Q: The target is an Actinomycetes protein, the cytotoxic translational repressor of a toxin-antitoxin stability system.

Target: MIYRRTAQFDVDFRRLPAEHRKLFQQVVFEDFVPALERGAHLGKAPWPRRLRIHKIDDVYSLTWSLASPDERALFTFTVEEDGSGELLITWLAVGYHNIYRS

Starting minibinder: SLREEMIDLGRRIWEAARKAKTLKAFRKKTSRLIDRFVEEAERAGVPGLKEIRRRLESFDQIVYNLARDALNGDEEVDLNEDPDDYILFFLLA

In silico complex, binder last:
Amino acid sequence: MIYRRTAQFDVDFRRLPAEHRKLFQQVVFEDFVPALERGAHLGKAPWPRRLRIHKIDDVYSLTWSLASPDERALFTFTVEEDGSGELLITWLAVGYHNIYRS
Amino acid sequence: SLREEMIDLGRRIWEAARKAKTLKAFRKKTSRLIDRFVEEAERAGVPGLKEIRRRLESFDQIVYNLARDALNGDEEVDLNEDPDDYILFFLLA
Repeated sequence: MIYRRTAQFDVDFRRLPAEHRKLFQQVVFEDFVPALERGAHLGKAPWPRRLRIHKIDDVYSLTWSLASPDERALFTFTVEEDGSGELLITWLAVGYHNIYRS
Repeated sequence: SLREEMIDLGRRIWEAARKAKTLKAFRKKTSRLIDRFVEEAERAGVPGLKEIRRRLESFDQIVYNLARDALNGDEEVDLNEDPDDYILFFLLA
């Protein structure tokens, strides 16, 4: 599994309150990564409901904070078609729901 | 373990940002830390050295940007905070 991120995501992550950054990394490691290992991105297992995963066009959204339900992270992914099955995840943005309005 | 060593290196890179008087001093220090780490990992036969170096350099760039803005007076940058959520997400994810 390969992770990439945009410059916008790096700025966004830095702007999160420190407590929210901690929650985000915990959700990624405890819920999101295990779901990918089960093949949720391929339809082999459901996404955890607490992530409220949804897709608009080619962009996926997850929710990572129960205390601030408007906060979301945006990502895309590609599964390599060359037979390797290598998953590439690109984090695009993170923050309040209004990050879509830009 | 490799994980623990990468976490320790991440903390040393962060500490270099807290102490840096200039970005040049920061980059000189952290480049040496990363090169030494990768050389030691190579001698130990650790697989995936290209990805390890990429992650270290990517994390170093994140910390460089924080150090730059702190030196330029950005009061929202707090290099005294616990770096572990940056380390865990950017270095180990």

A: Every structure and outcome here is computed, and none is confirmed by experiment.

Q: Binder Y86 rests against target F13 and R21, and binder F89 sits among target F9, F13, F24, Q25, V28 and W91. Does Y86Q with F89M help or hurt binding?

A: It hurts badly, by prediction, leaving no reliable pose. Removing both rings from the binder's fourth helix probably underfills a largely hydrophobic patch.

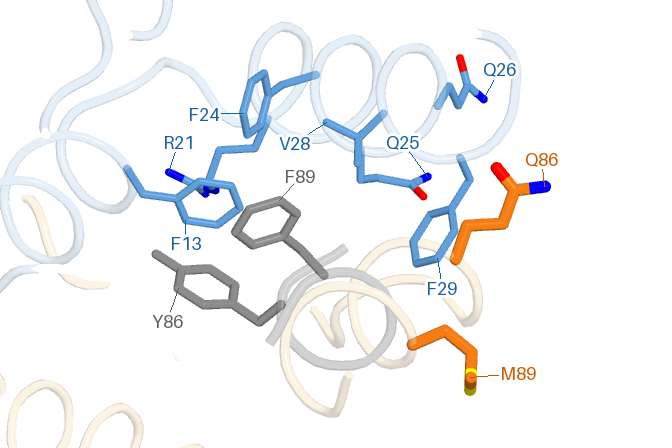
Y86Q and F89M overlaid on the starting pose near target F13, R21 and F24, with old side chains gray, new ones orange and target residues blue. Throughout, dashed lines are the polar contacts of just the one model drawn; only those that persist from model to model count as bonds in the text.

Q: Binder R54, in the third helix, lies against the like-charged target R4. Is binding lower or higher after R54I plus Y86V?

A: Predicted binding is far lower, with no dependable placement. Any relief of repulsion may be outweighed by valine's short reach toward target F13.

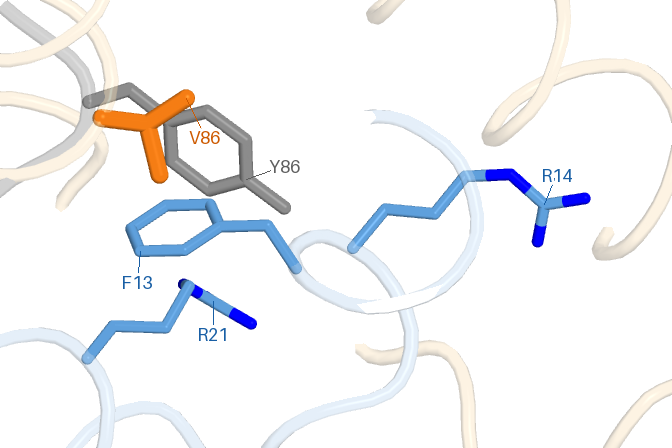
Y86V beside target F13, R14 and R21.

Q: Binder L66 leans on target R14. Does binding go up, down or stay flat with L66Y and Y86D?

A: Sharply down in the prediction, and the pose is uncertain. Aspartate could complement nearby target arginines, but probably cannot replace a ring's packing.

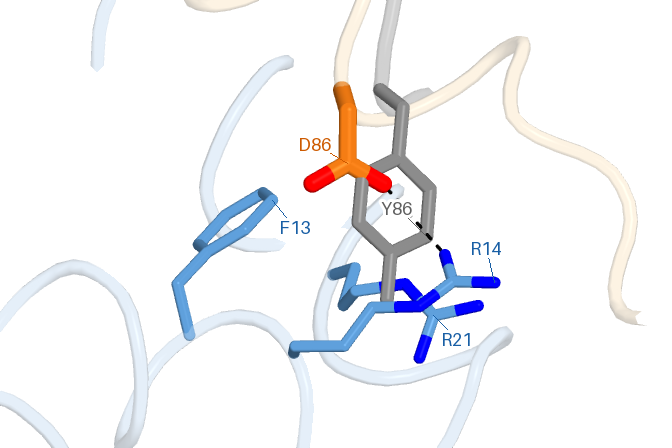
Y86D with target F13, R14 and R21.

Q: Binder I62 touches target R5 and D10, and binder D85 meets target R21, K22 and Q25. What do I62W and D85L do to affinity?

A: They greatly reduce predicted affinity, and no clear complex emerges. Tryptophan may crowd its site, while leucine removes a negative charge from basic surroundings.

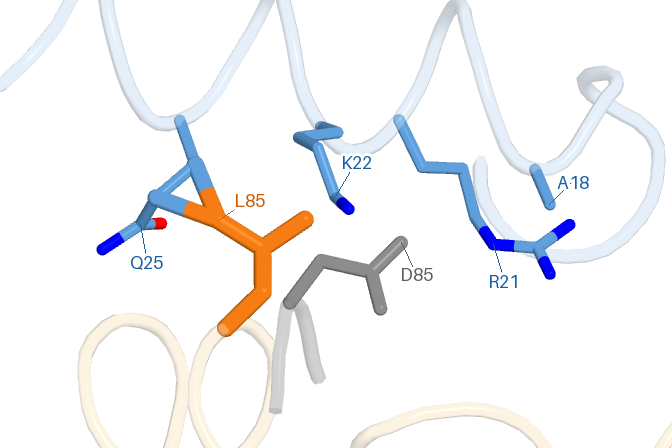
D85L near target R21, K22 and Q25.

Q: Binder E81, in a loop, forms a salt bridge with target R21. How does E81W with Y86E rate: helpful, harmful or neutral?

A: Very harmful, as modelled, with no trustworthy pose. Giving up both the bridge and the tyrosine's packing is a plausible cause.

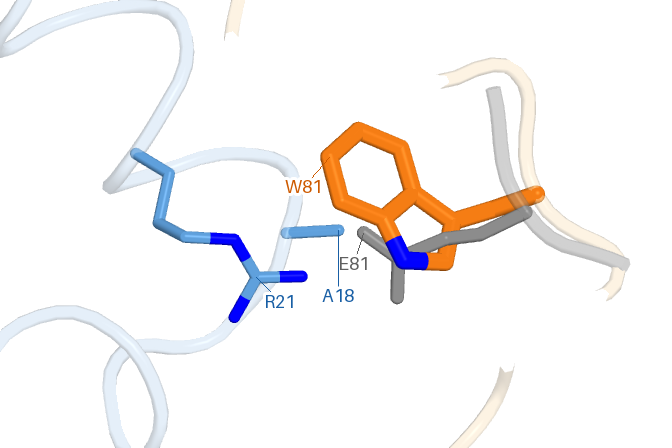
E81W overlaid on the starting pose, near target A18 and R21.

Q: Binder S58 hydrogen-bonds to target R5. Does S58W help or hurt when paired with F89W in the hydrophobic patch?

A: It hurts predicted binding severely, leaving the placement unresolved. The serine's bond is given up, and either tryptophan may be too bulky.

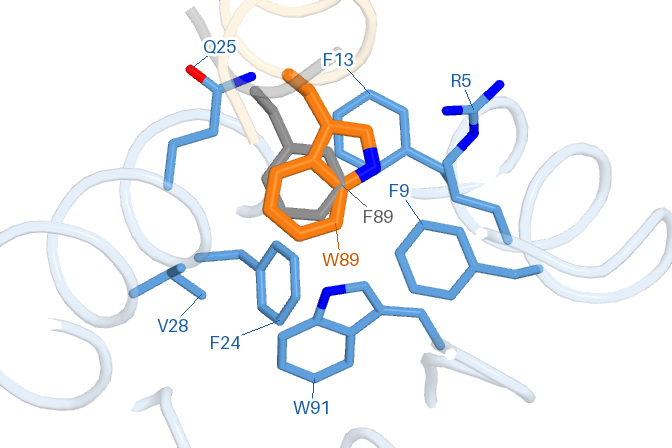
F89W among target F9, F13, F24 and W91.

Q: Binder D85 and L88 both contact target Q25. Is binding lower or higher after D85Y and L88Q?

A: Much lower, by prediction. There is no reliable pose to explain it, though losing the acid near target K22 could contribute.

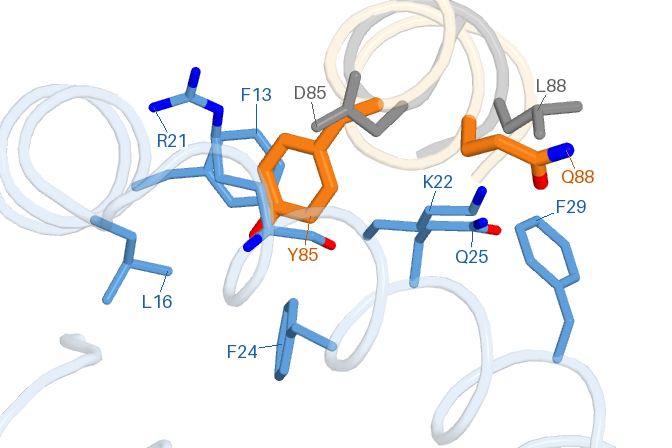
D85Y and L88Q overlaid on the starting pose, near target R21, K22 and Q25.

Q: R54E reverses the charge facing target R4, and Y86L replaces the ring against target F13. Up, down or flat?

A: Computed binding goes far down, without a settled pose. Even hydrophobic leucine seems a poor substitute for this tyrosine, although the mutations are not separated.

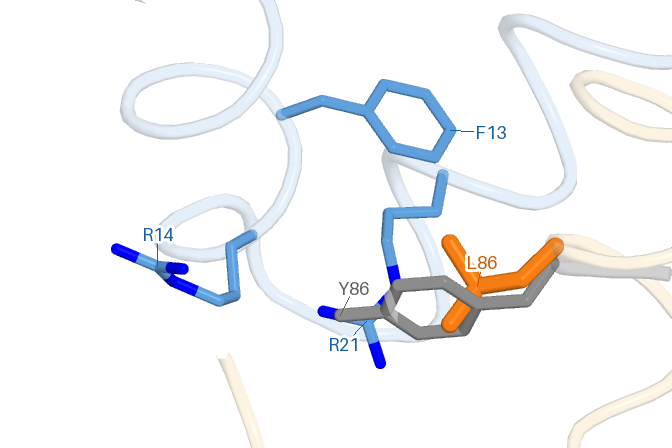
Y86L beside target F13, R14 and R21.

Q: Binder F90 contacts target R5, F9 and F13. What does F90L do to affinity, together with L66M beside target R14?

A: The pair raises predicted affinity, so this mutant replaces the starting design as the current lead. Binder M66 stays against target R14. Binder L90 touches target R5 and F13 and adds a backbone hydrogen bond to R5, while binder Y86 gains a hydrogen bond to target R21. The smaller leucine may let the helix seat better, but either mutation could be responsible.

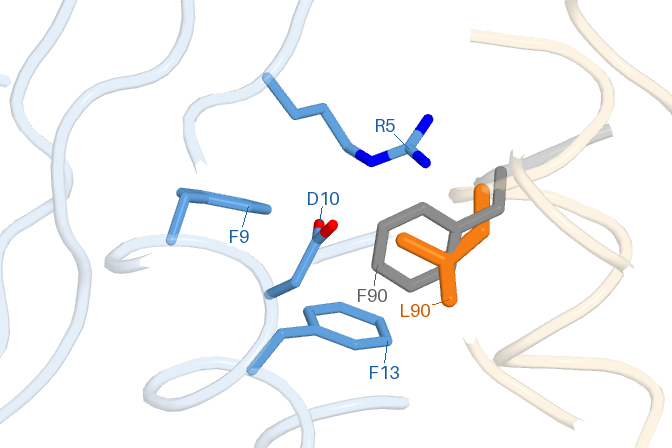
F90L among target R5, F9, D10 and F13.

Q: In the current lead, binder R54 touches target R4 and hydrogen-bonds to the backbone of target Y3, while binder I62 meets target D10. How do R54Y and I62F rate?

A: Helpful, by prediction, and both join the current lead. Binder Y54 lies against target R4 without the like charge. Binder F62 reaches target D10 and R14, though binder D69 loses its packing on that arginine. Less repulsion and broader coverage could both contribute.

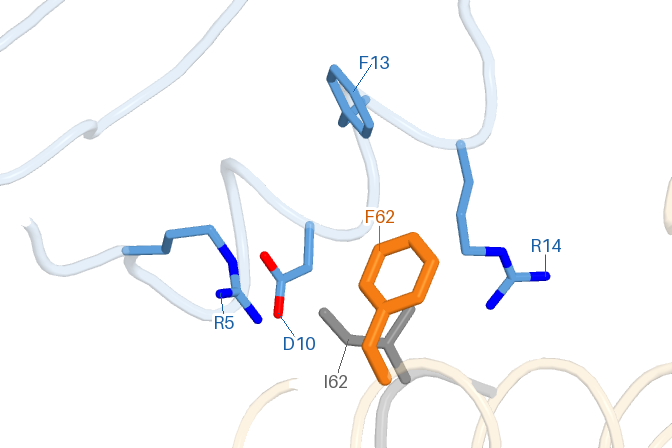
I62F near target R5, D10, F13 and R14.

Q: Binder M66 rests on target R14, and binder E81 pairs with target R21. Do M66E and E81L help or hurt?

A: They hurt modelled binding. Binder E66 keeps the packing and adds a salt bridge to target R14, but binder L81 only grazes target A18 and R21. Binder D84 and L88 gain backbone hydrogen bonds to target Q25, and L88 reaches target F29. However, binder D85 and Y86 lose their hydrogen bonds to target Q25 and R21, respectively. The losses around R21 may outweigh the gains.

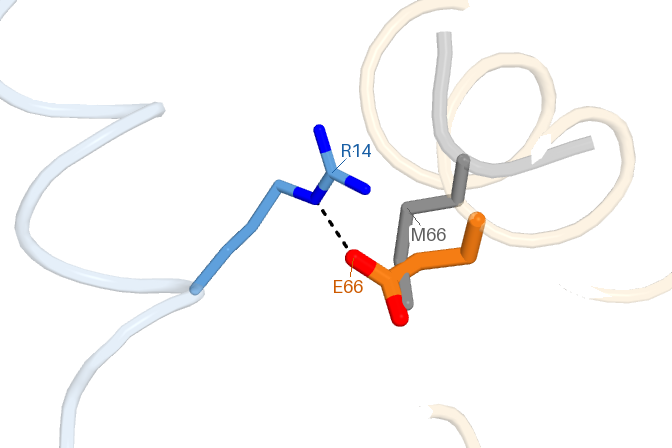
M66E beside target R14.

Q: Binder F89 occupies the hydrophobic patch, with its neighbor L90 on target R5 and F13. Is binding lower or higher after F89Y and L90W?

A: Far lower in the prediction, with no credible pose. Burying a hydroxyl may be costly, and tryptophan may not fit where leucine does.

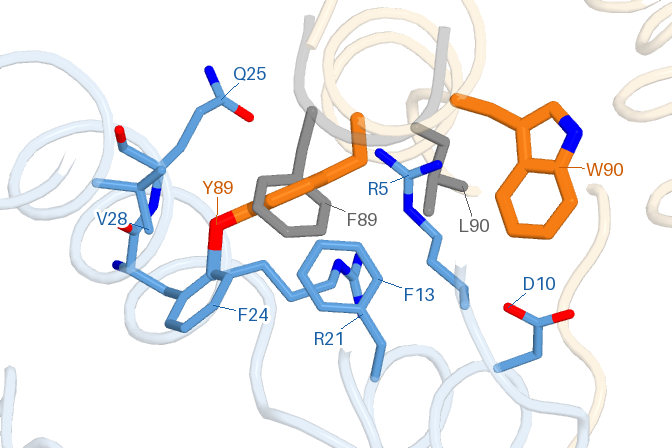
F89Y and L90W near target R5, F13, F24 and V28.

Q: L88G removes the side chain touching target Q25, and L90D replaces the one on target R5 and F13. Up, down or flat?

A: Expected binding falls steeply, and the placement is uncertain. Glycine can destabilize a helix, and aspartate probably suits the target's F13 ring poorly.

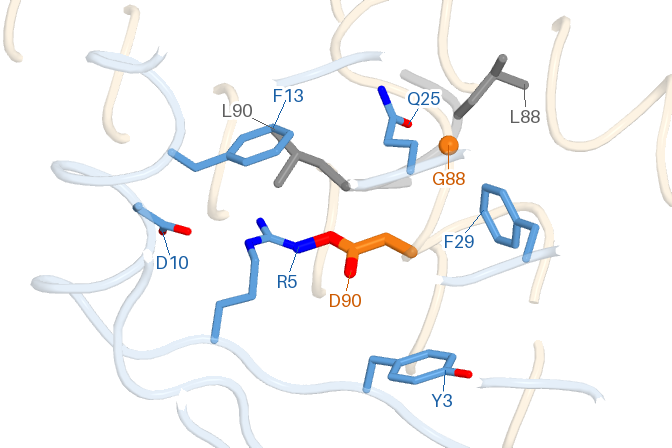
L88G and L90D with target R5, F13, Q25 and F29.

Q: What happens to affinity with M66W, at the contact with target R14, and L90E, at the contact with target R5 and F13?

A: Predicted affinity drops greatly, with no dependable complex. Position 90 again seems to need a nonpolar side chain despite the nearby arginine, though tryptophan may also interfere.

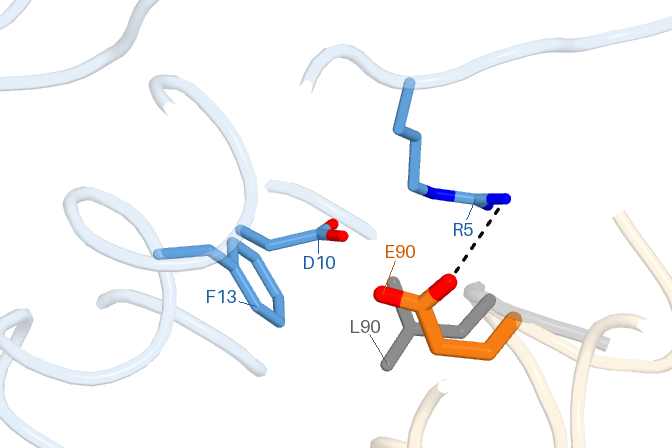
L90E near target R5, D10 and F13.

Q: Binder N65 only brushes target R14. How does N65M rate alongside F89Q in the hydrophobic patch?

A: Very harmful, as computed, and the pose is unresolved. Polar glutamine probably cannot replace phenylalanine among the target's aromatic rings.

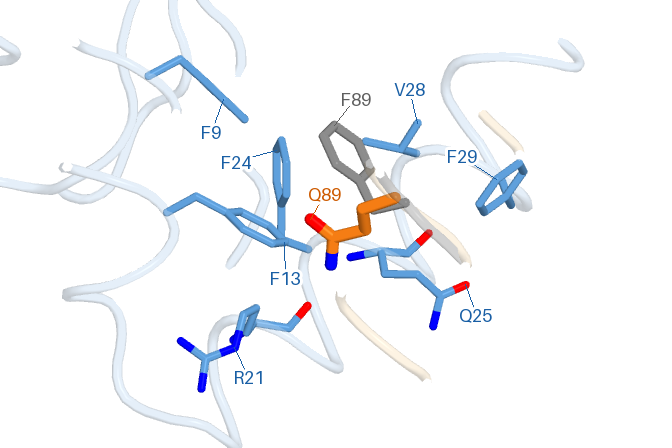
F89Q overlaid on the earlier design's pose, among target F9, F13, F24 and V28.

Q: Binder D84 has no consistent target contact, and binder L92 just skims target F29. Do D84E and L92F help or hurt?

A: They help predicted binding greatly, and both enter the current lead. Binder F92 now rests against target F29, while binder E84 only grazes target K22. Binder R55 gains a hydrogen bond to the backbone of target Y3 but nears the like-charged target R4 and R5, and binder L90 loses its backbone bond to R5. The new ring contact is the likelier cause, though no mutant isolates it.

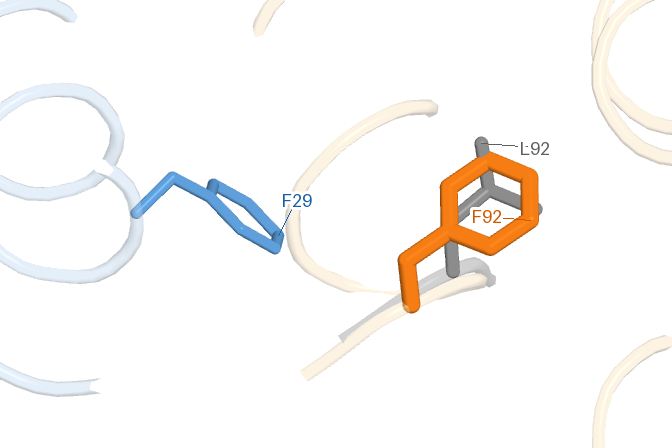
L92F beside target F29.

Q: Binder F62 now covers target D10, F13 and R14. Binder D85 touches target R21, salt-bridges to target K22 and hydrogen-bonds to target Q25. Is binding lower or higher after F62S and D85L?

A: Predicted binding is much lower, with no reliable placement. Serine probably leaves a gap, and leucine cannot make the aspartate's polar bonds.

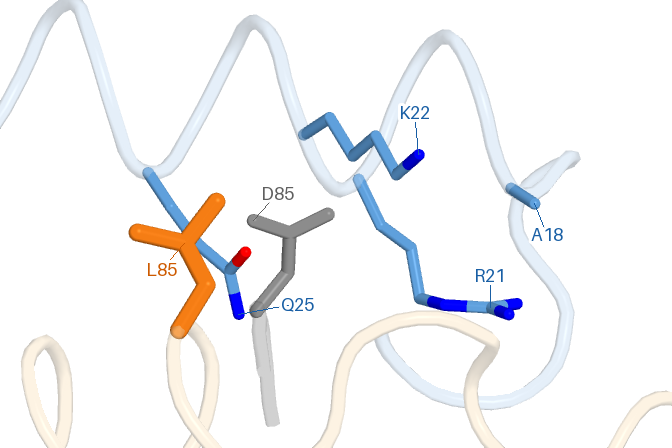
D85L with target A18, R21, K22 and Q25.

Q: Which design is best overall?

A: The current lead, carrying R54Y, I62F, L66M, D84E, F90L and L92F. It has a confidently modelled interface and is predicted to bind far better than the start.

Its sequence: SLREEMIDLGRRIWEAARKAKTLKAFRKKTSRLIDRFVEEAERAGVPGLKEIRYRLESFDQFVYNMARDALNGDEEVDLNEDPEDYILFLLFA

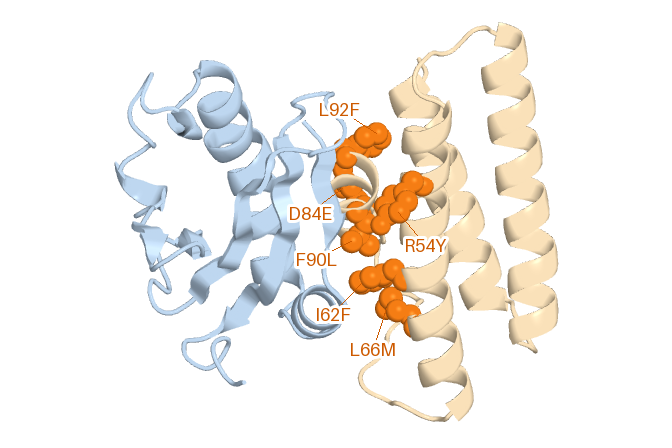
The whole final complex, with the target pale blue, the binder pale orange and side chains that differ from the start as orange spheres.

Q: What does this target want from a binder?

A: The predictions favor a hydrophobic face on the fourth helix: phenylalanine at 89 among target F9, F13, F24, V28 and W91, tyrosine at 86 against target F13 and R21, leucine at 90, and phenylalanine at 92 on target F29. Around it, they favor acids at binder 69, 81 and 85, paired with target R14, R21 and K22. On the third helix, they favor rings at 54 and 62, a small hydrogen-bonding residue at 58 and methionine at 66.

They disfavor replacing binder Y86 or F89, putting an acid or tryptophan at 90, and removing the acids at 81 or 85. Because the mutations come in pairs, each preference is an inference, firmest at 86 and 89, where every substitution tried accompanies a large predicted loss.